The target is a response regulator receiver domain-containing protein from Permianibacter.

Target sequence: MLAPRILVLDDEPIIRMSLAAYLEDEGYQVLEAATAEHALQLLDQHDIALAIVDIRLPGIDGAEFIRYACNKDAALKFIIHTGSMEFRLDESLRRLGLRTSDIFCKPVKDLSGLAASIGQRLVYNVQFA

Starting minibinder sequence: MKKRLYIDIYSIEAVEGESNFKFKLELSFYMDVDESTSDDEVIEKIMEARPELFDEDDGFYFYILKDRKKNRLYVNVYRTDNSPFKFIRVKLV

Backbone model:
């Protein structure tokens, strides 16, 4: 039986690493990427159930990543983890199914809320191979 | 009344040629604190208990990320130039 695999896309190393440590403690498999380009490569190489996406990235930003990633895998779920208090979902992201409840502002003061959101987005019964 | 904590302290090393860092476990230990001890005070007591691990001439600051259901703390410690310094994980036993 395989735990769901989560991708953490964030260019800030300690935030990415501490979030990965938390998710591993929760029982998930975690892949990390510092750039959207690398994250897209990981999507091609691995079965990923959910991506936690920082919006402000150098190069391809997080919103652009989500649009490309949905083309690759329509079943992929997303949570936005952003330091931008001014970030608002545009129409294209709303059409992809994202809601305000998918957005967590940095820093996340209570990680249990993040865990609950992940659980709601995933069928907790992971597809067994 | 006291609560017993399990504490991991990690140093952070830059990986050459990558934008990544990696954690290196330096120390794990138990600590008892009063149940009324705040999360910030817990971190301060940890630093006081192991001052050799937190001897940074230019100073440092920390942010606490908490899982309130499981009473776990995930603590990012930065140097004043915003570079990563330490990572602390605290679990209620």
């Amino acid at each position: 039986m395989l735990a769901p695999r989560i991708l953490v896309l964030d260019d800030e190393p300690i935030i990415r690493m501490s979030l990965a440590a938390y998710l591993e403690d929760e029982g998930y498999q975690v892949l990390e990427a510092a750039t959207a380009e690398h994250a897209l490569q990981l999507l091609d190489q691995h079965d990923i159930a959910l991506a936690i996406v920082d919006i402000r990235l150098p190069g391809i930003d997080g919103a652009e990543f989500i649009r490309y990633a949905c083309n690759k895998d329509a079943a992929l779920k997303f949570i936005i983890h952003t330091g931008s208090m001014e970030f608002r979902l545009d129409e294209s992201l709303r059409r992809l199914g994202l809601r305000t409840s998918d957005i967590f502002c940095k820093p996340v003061k209570d990680l249990s809320g993040l865990a609950a959101s992940i659980g709601q987005r995933l069928v907790y019964n992971v597809q067994f191979a | 009344m006291k609560k017993r904590l399990y504490i991991d302290i990690y140093s952070i090393e830059a990986v050459e040629g990558e934008s990544n860092f990696k954690f290196k476990l330096e120390l794990s230990f138990y600590m008892d604190v009063d149940e009324s001890t705040s999360d910030d005070e817990v971190i301060e007591k940890i630093m006081e208990a192991r001052p050799e691990l937190f001897d940074e001439d230019d100073g440092f600051y920390f942010y606490i990320l908490k899982d309130r259901k499981k009473n776990r703390l995930y603590v990012n410690v930065y140097r004043t130039d915003n570079s990563p310094f330490k990572f602390i994980r605290v679990k209620l036993v």

Every structure and binding outcome described here was predicted by computation, and none was measured.

The first candidate tried Y74->F + Y78->F, and predicted binding dropped relative to the starting sequence. Both tyrosines sat on binder strand 4: Y74 lay against target Y22, D25 and L111 and hydrogen-bonded to D25, while Y78 rested on target I14. Phenylalanine keeps the ring but lacks the hydroxyl. The candidate could not be placed reliably on the target, and the paired swaps left open which hydroxyl mattered.

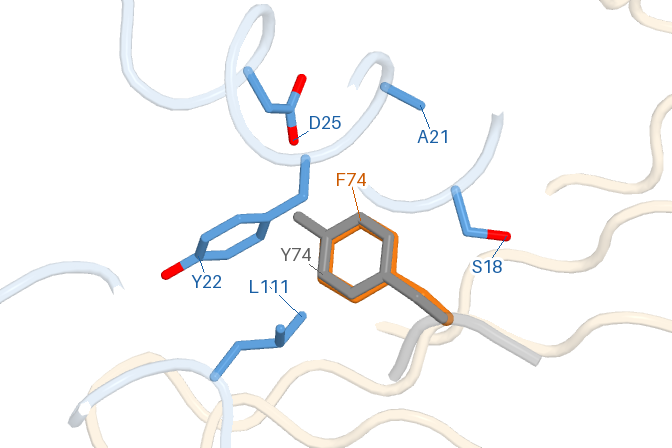
Y74->F near target S18, A21, Y22, D25 and L111, with the old side chain gray, the new one orange and target residues blue. The close-ups each come from a single predicted structure, whose polar contacts are dashed; some don't hold up in repeat predictions, and the text doesn't count them.

The binder bearing S19->A was predicted to stick about as well as the parent sequence, the best design so far and here still the starting one. This loop serine only grazed target R16 and A34. The alanine hydrogen-bonded to R16 through its backbone, which needs no particular side chain, so the serine hydroxyl seemed dispensable.

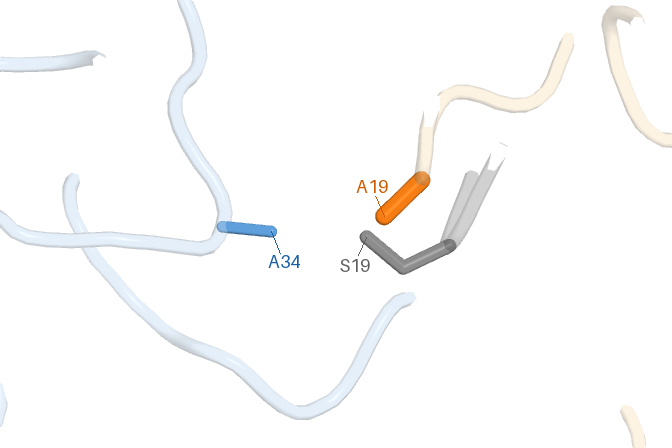
S19->A beside target A34.

In a binder loop and strand 5, D67->V + F87->W weakened predicted binding. D67 had hydrogen-bonded to target Y22 and touched S112, although it sat near the like charges of target E26 and D110. F87 had covered target S18 and A21. Valine removes the repulsion but also the hydrogen bond, and tryptophan needs more room. No dependable complex emerged, and either swap could have been responsible.

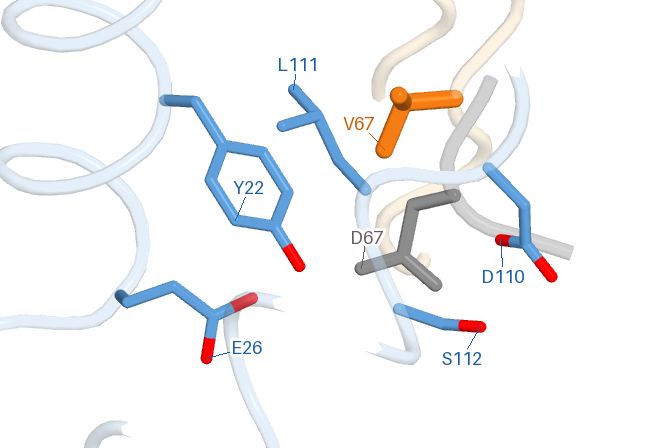
D67->V among target Y22, E26, D110, L111 and S112.

According to the prediction, F21->M + R89->N made the binder worse at holding the target. Binder F21, in a loop, had leaned on target P13 and M17, and R89 on strand 5 had formed a salt bridge with target D25. Methionine remains hydrophobic, whereas the short, neutral asparagine cannot make a salt bridge. That loss was a plausible cause, but the binding arrangement was uncertain and neither swap was isolated.

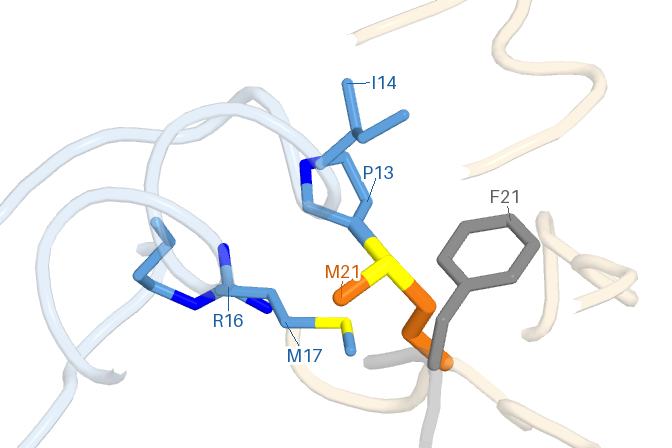
F21->M near target P13, I14, R16 and M17.

With F23->V, modelled binding held steady. The smaller hydrophobic side chain on binder strand 2 still reached target M17. Nearby, M17 traded its contact with binder F21 for one with F87, and binder Y63 met target P107. These adjustments may have made up for the missing ring.

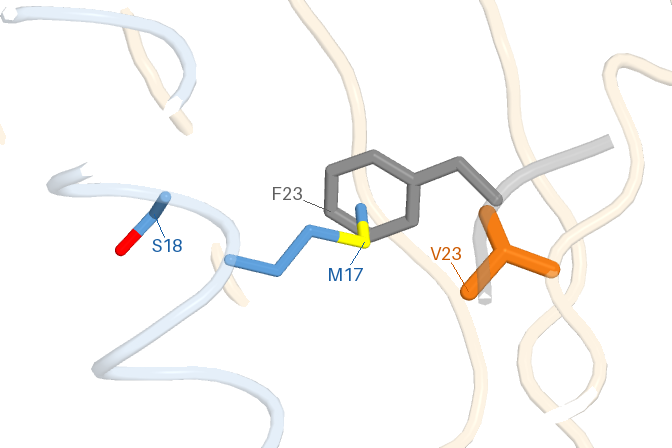
F23->V beside target M17 and S18.

The binder bearing Y74->F alone was expected to stick less well than the parent sequence, and it had no trustworthy placement on the target. Removing this hydroxyl was therefore enough to hurt. A ring could in principle still cover target Y22 and L111, so the lost hydrogen bond to target D25 was the likeliest explanation.

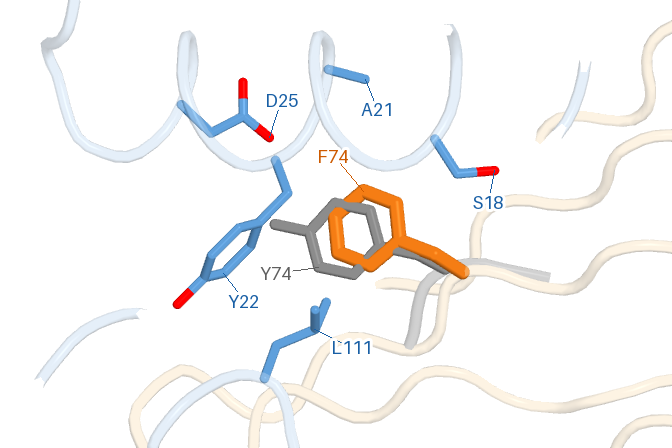
Y74->F with target S18, A21, Y22, D25 and L111.

On binder strands 4 and 5, N76->R + F87->T weakened computed binding. N76 had touched target I14 and hydrogen-bonded to S18, a snug role for a short amide. A long, charged arginine might not fit there, and threonine offers less cover for target S18 and A21 than F87 did. The complex was too uncertain to distinguish these possibilities.

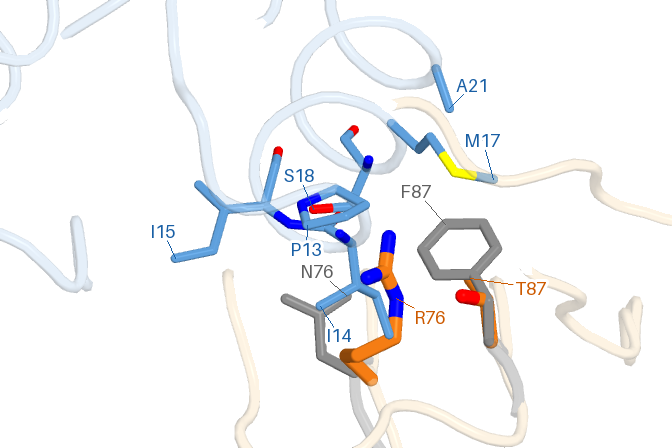
N76->R + F87->T laid onto the earlier design's pose, near target P13, I14, I15, M17, S18 and A21.

The prediction for K69->Y + F87->R was a poorer hold on the target. The binder's loop residue K69 had rested against target S112, and F87 against S18 and A21. The swaps replaced a flexible lysine with a stiff ring and put a charge opposite small, uncharged target residues. Either could have interfered, but there was no reliable structure to inspect.

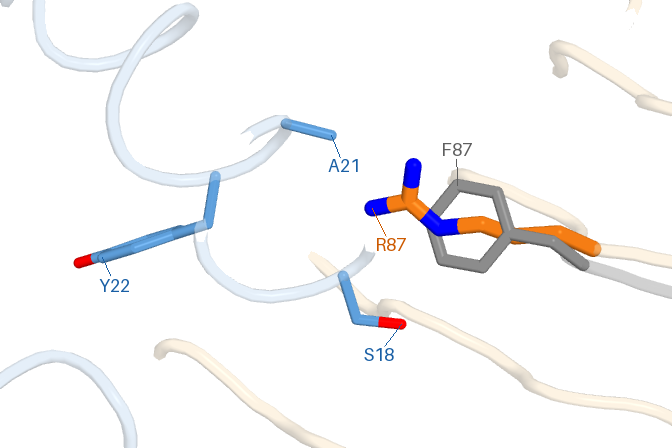
F87->R facing target S18, A21 and Y22.

When N20->E was tried, predicted binding stayed about level. The binder's loop asparagine had hydrogen-bonded to target R16, and glutamate turned this into a salt bridge. Water competes for charges at the edge of an interface, which may explain why the exchange brought no benefit.

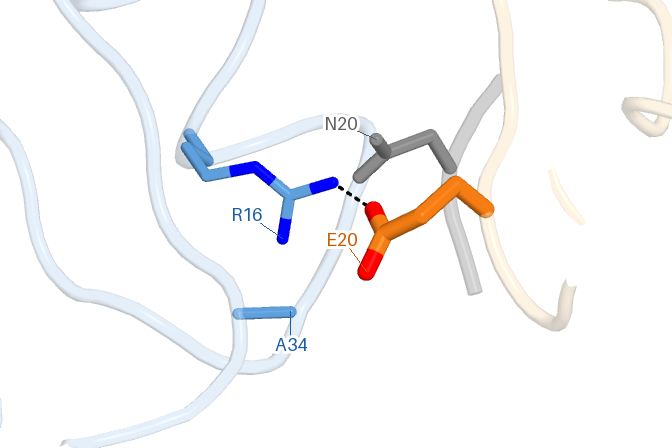
N20->E near target R16 and A34.

The binder bearing F87->S was modelled as sticking about as well as the parent sequence. Serine gave up the ring's cover of target S18 and A21, only brushing M17 and A21, and the binder shifted. Its S19 and F21 found target E32, while F21, F23 and N76 lost contact with target P13, M17 and I14, respectively. The ring was evidently not essential, a warning against blaming its loss for the earlier paired results.

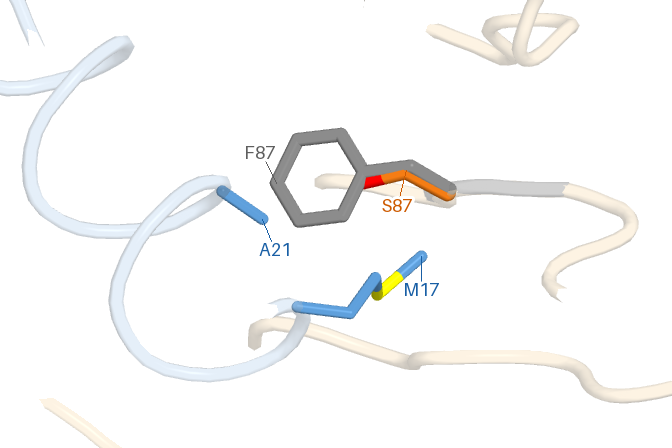
F87->S near target M17 and A21, with the old binder laid onto the new pose.

At a loop position in the binder, P84->S greatly strengthened predicted binding, and this candidate became the parent sequence. Proline had simply rested on target I14. Serine kept that contact and added a hydrogen bond to the I14 backbone, which proline, having no donor, cannot offer. Binder Y10 also gained contact with target M17, and I12 with P13. Binder F21 left M17 and hydrogen-bonded through its backbone to target R16, while R68 lost a backbone hydrogen bond to target D110. The new bond and a less constrained loop may together have seated the binder better.

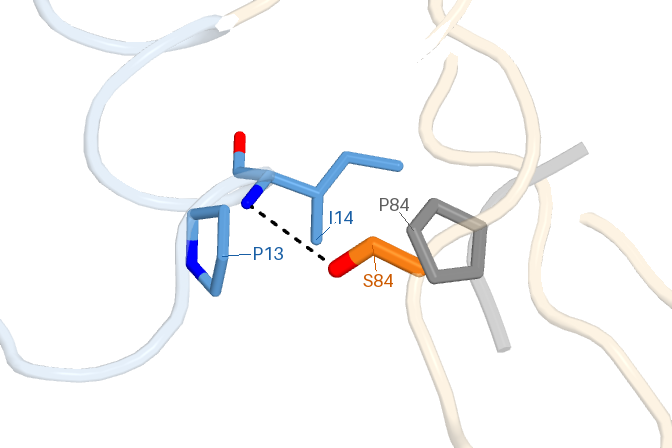
P84->S beside target P13 and I14.

According to the prediction, F21->A + F23->W made the binder better at holding the target, and both swaps were carried forward. Binder A21 still touched target P13, though the backbone hydrogen bond to R16 was gone. W23 met the same target residues as F23 had in this parent: P13, I14 and M17. The broader ring may have covered this hydrophobic patch more fully, with alanine making room, but the gain belonged to the pair.

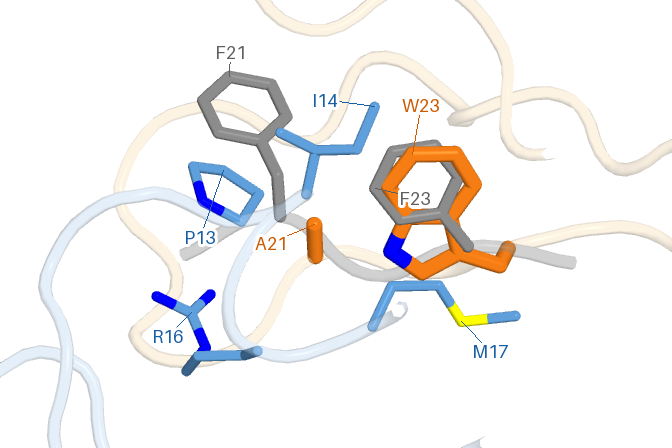
F21->A + F23->W against target P13, I14, R16 and M17.

Trying R68->K + V77->I left modelled binding essentially unchanged. Lysine in the binder loop stayed against target D110 but lost arginine's salt bridge. On strand 4, isoleucine only skimmed target I14, as valine had. The salt bridge thus appeared to contribute little, and neither swap was kept.

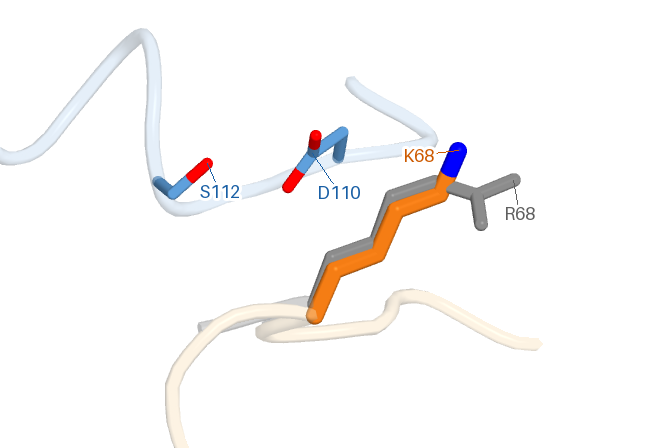
R68->K near target D110 and S112.

The binder bearing S19->R + S84->P was predicted to stick worse than the parent sequence. At binder position 19, arginine kept a backbone hydrogen bond to target R16 but exchanged a hydrogen bond to H38 for contact with T35. Position 84 touched target I14 as either residue, and the serine's hydrogen bond was not evident in this model of the parent. Restoring proline undid an earlier gain and was the natural suspect, though arginine may have contributed.

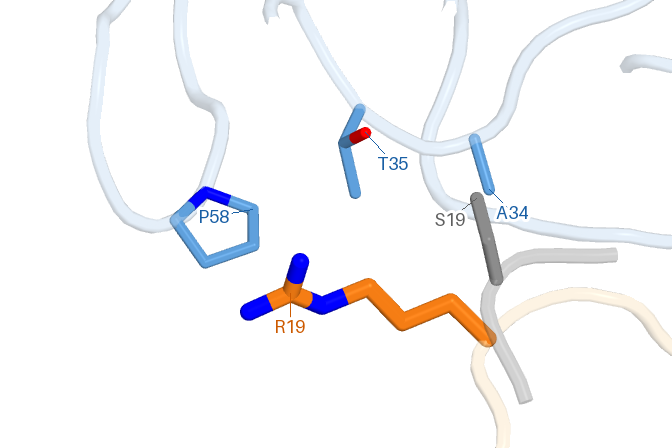
S19->R near target A34, T35 and P58, with the old binder laid onto the new pose.

On binder strand 3, I64->V greatly weakened predicted binding. Isoleucine had only brushed target K109, and valine made no consistent target contact, so the contacts did not explain the size of the drop. One possibility is that the extra carbon supported the binder's own fold beside L65 and K66, which met target L111.

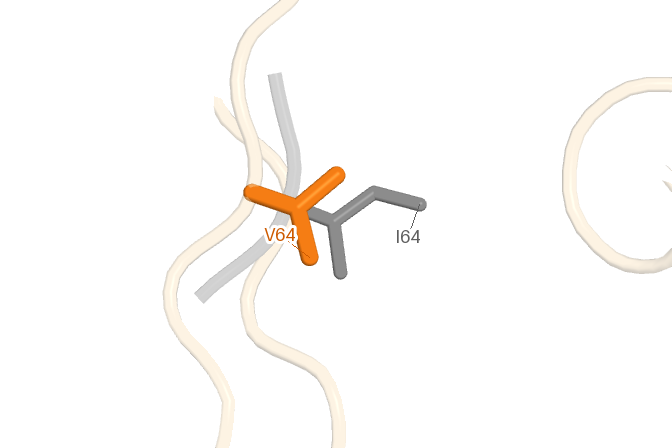
I64->V, with no target residue close enough to be drawn.

By prediction, W23->P made the binder far worse at holding the target. Tryptophan had spanned target P13, I14 and M17, whereas proline reached only M17. Small size was probably not the whole cause, since valine had been tolerated here in the starting sequence. Proline also lacks the backbone NH used in strand pairing and may have distorted binder strand 2.

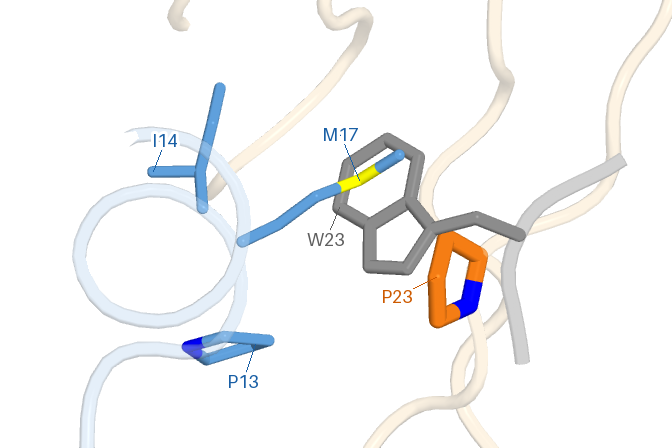
W23->P facing target P13, I14 and M17.

With E16->S + N20->K, computed binding held steady and the parent sequence stayed. Binder position 16 made no lasting target contact before or after. N20 had only grazed target R16, E32, A34 and H38, and lysine lost even that. Position 20 had now accepted either charge, suggesting that this part of the loop was peripheral.

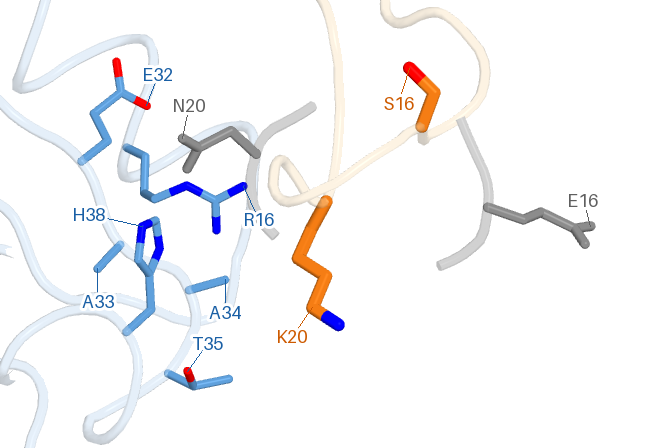
E16->S + N20->K near target R16, E32, A33, A34, T35 and H38.

The binder bearing K66->Q + R68->K was predicted to stick better than the parent sequence and replaced it. In this binder loop, Q66 kept the backbone-to-backbone hydrogen bonds with target K109 and L111, while K68 let go of target D110. Binder D67 regained its hydrogen bond to target Y22 and its contact with S112, and R72 hydrogen-bonded to the backbone of target D25. Removing a positive charge near target K109 may have helped the loop settle. R68->K had been neutral alongside V77->I, which hinted at a role for glutamine without isolating it.

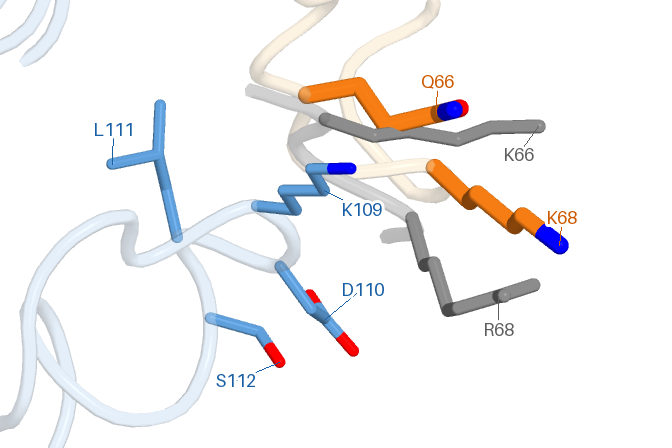
K66->Q + R68->K alongside target K109, D110, L111 and S112.

In a binder loop and strand 4, S19->A + Y78->R greatly weakened predicted binding. Alanine remained at the fringe near target R16, A34 and H38, and arginine still touched target I14. The surroundings rearranged, however: binder I12 and A21 left target P13, and Y10 left M17, while binder A21, Y63 and L65 met target M17, I15 and S18, respectively. Because S19->A had been harmless in the starting sequence, replacing a ring with a charge against hydrophobic I14 was the likelier cause.

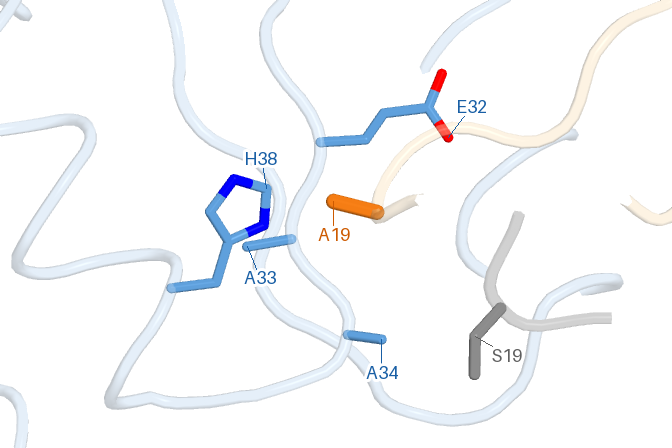
S19->A near target E32, A33, A34 and H38, with the old binder laid onto the new pose.

The best design overall carried F21->A + F23->W + K66->Q + R68->K + P84->S. It was predicted to bind far better than the starting sequence, with a confidently modelled interface.

Final sequence: MKKRLYIDIYSIEAVEGESNAKWKLELSFYMDVDESTSDDEVIEKIMEARPELFDEDDGFYFYILQDKKKNRLYVNVYRTDNSSFKFIRVKLV

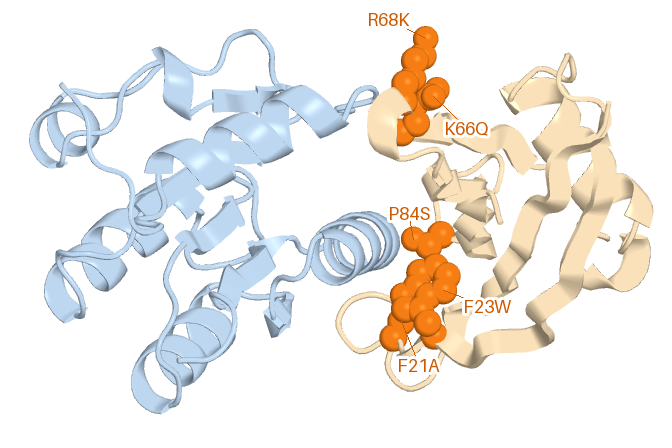
The whole final complex, with the target pale blue, the binder pale orange and the side chains that differ from the start as orange spheres.

The predictions favored hydrophobic cover for target P13, I14 and M17, supplied by binder Y10, I12, Y78 and W23, the last paired with a small A21. Beside that patch, they favored a small hydrogen-bond donor, serine, at binder position 84, and this was the clearest gain from a single swap.

Further along the target helix, the favored design kept a short amide at binder N76 for target S18 and a tyrosine at position 74, whose hydroxyl could reach target D25. Binder K70, R72, R89 and K91 supplied positive charges for target D25 and E26, though their individual worth was untested. Binder L65 lay against target L111, the Q66 backbone paired with target K109 and L111, and D67 hydrogen-bonded to target Y22.

The predictions argued against phenylalanine at binder position 74, proline at 23 or 84, and shortening I64 to valine. Less certainly, since they came with other swaps, they disfavored arginine at 76 or 78, valine at 67 and asparagine at 89. Adding a salt bridge to target R16 brought no predicted gain, and the one to target D110 appeared dispensable.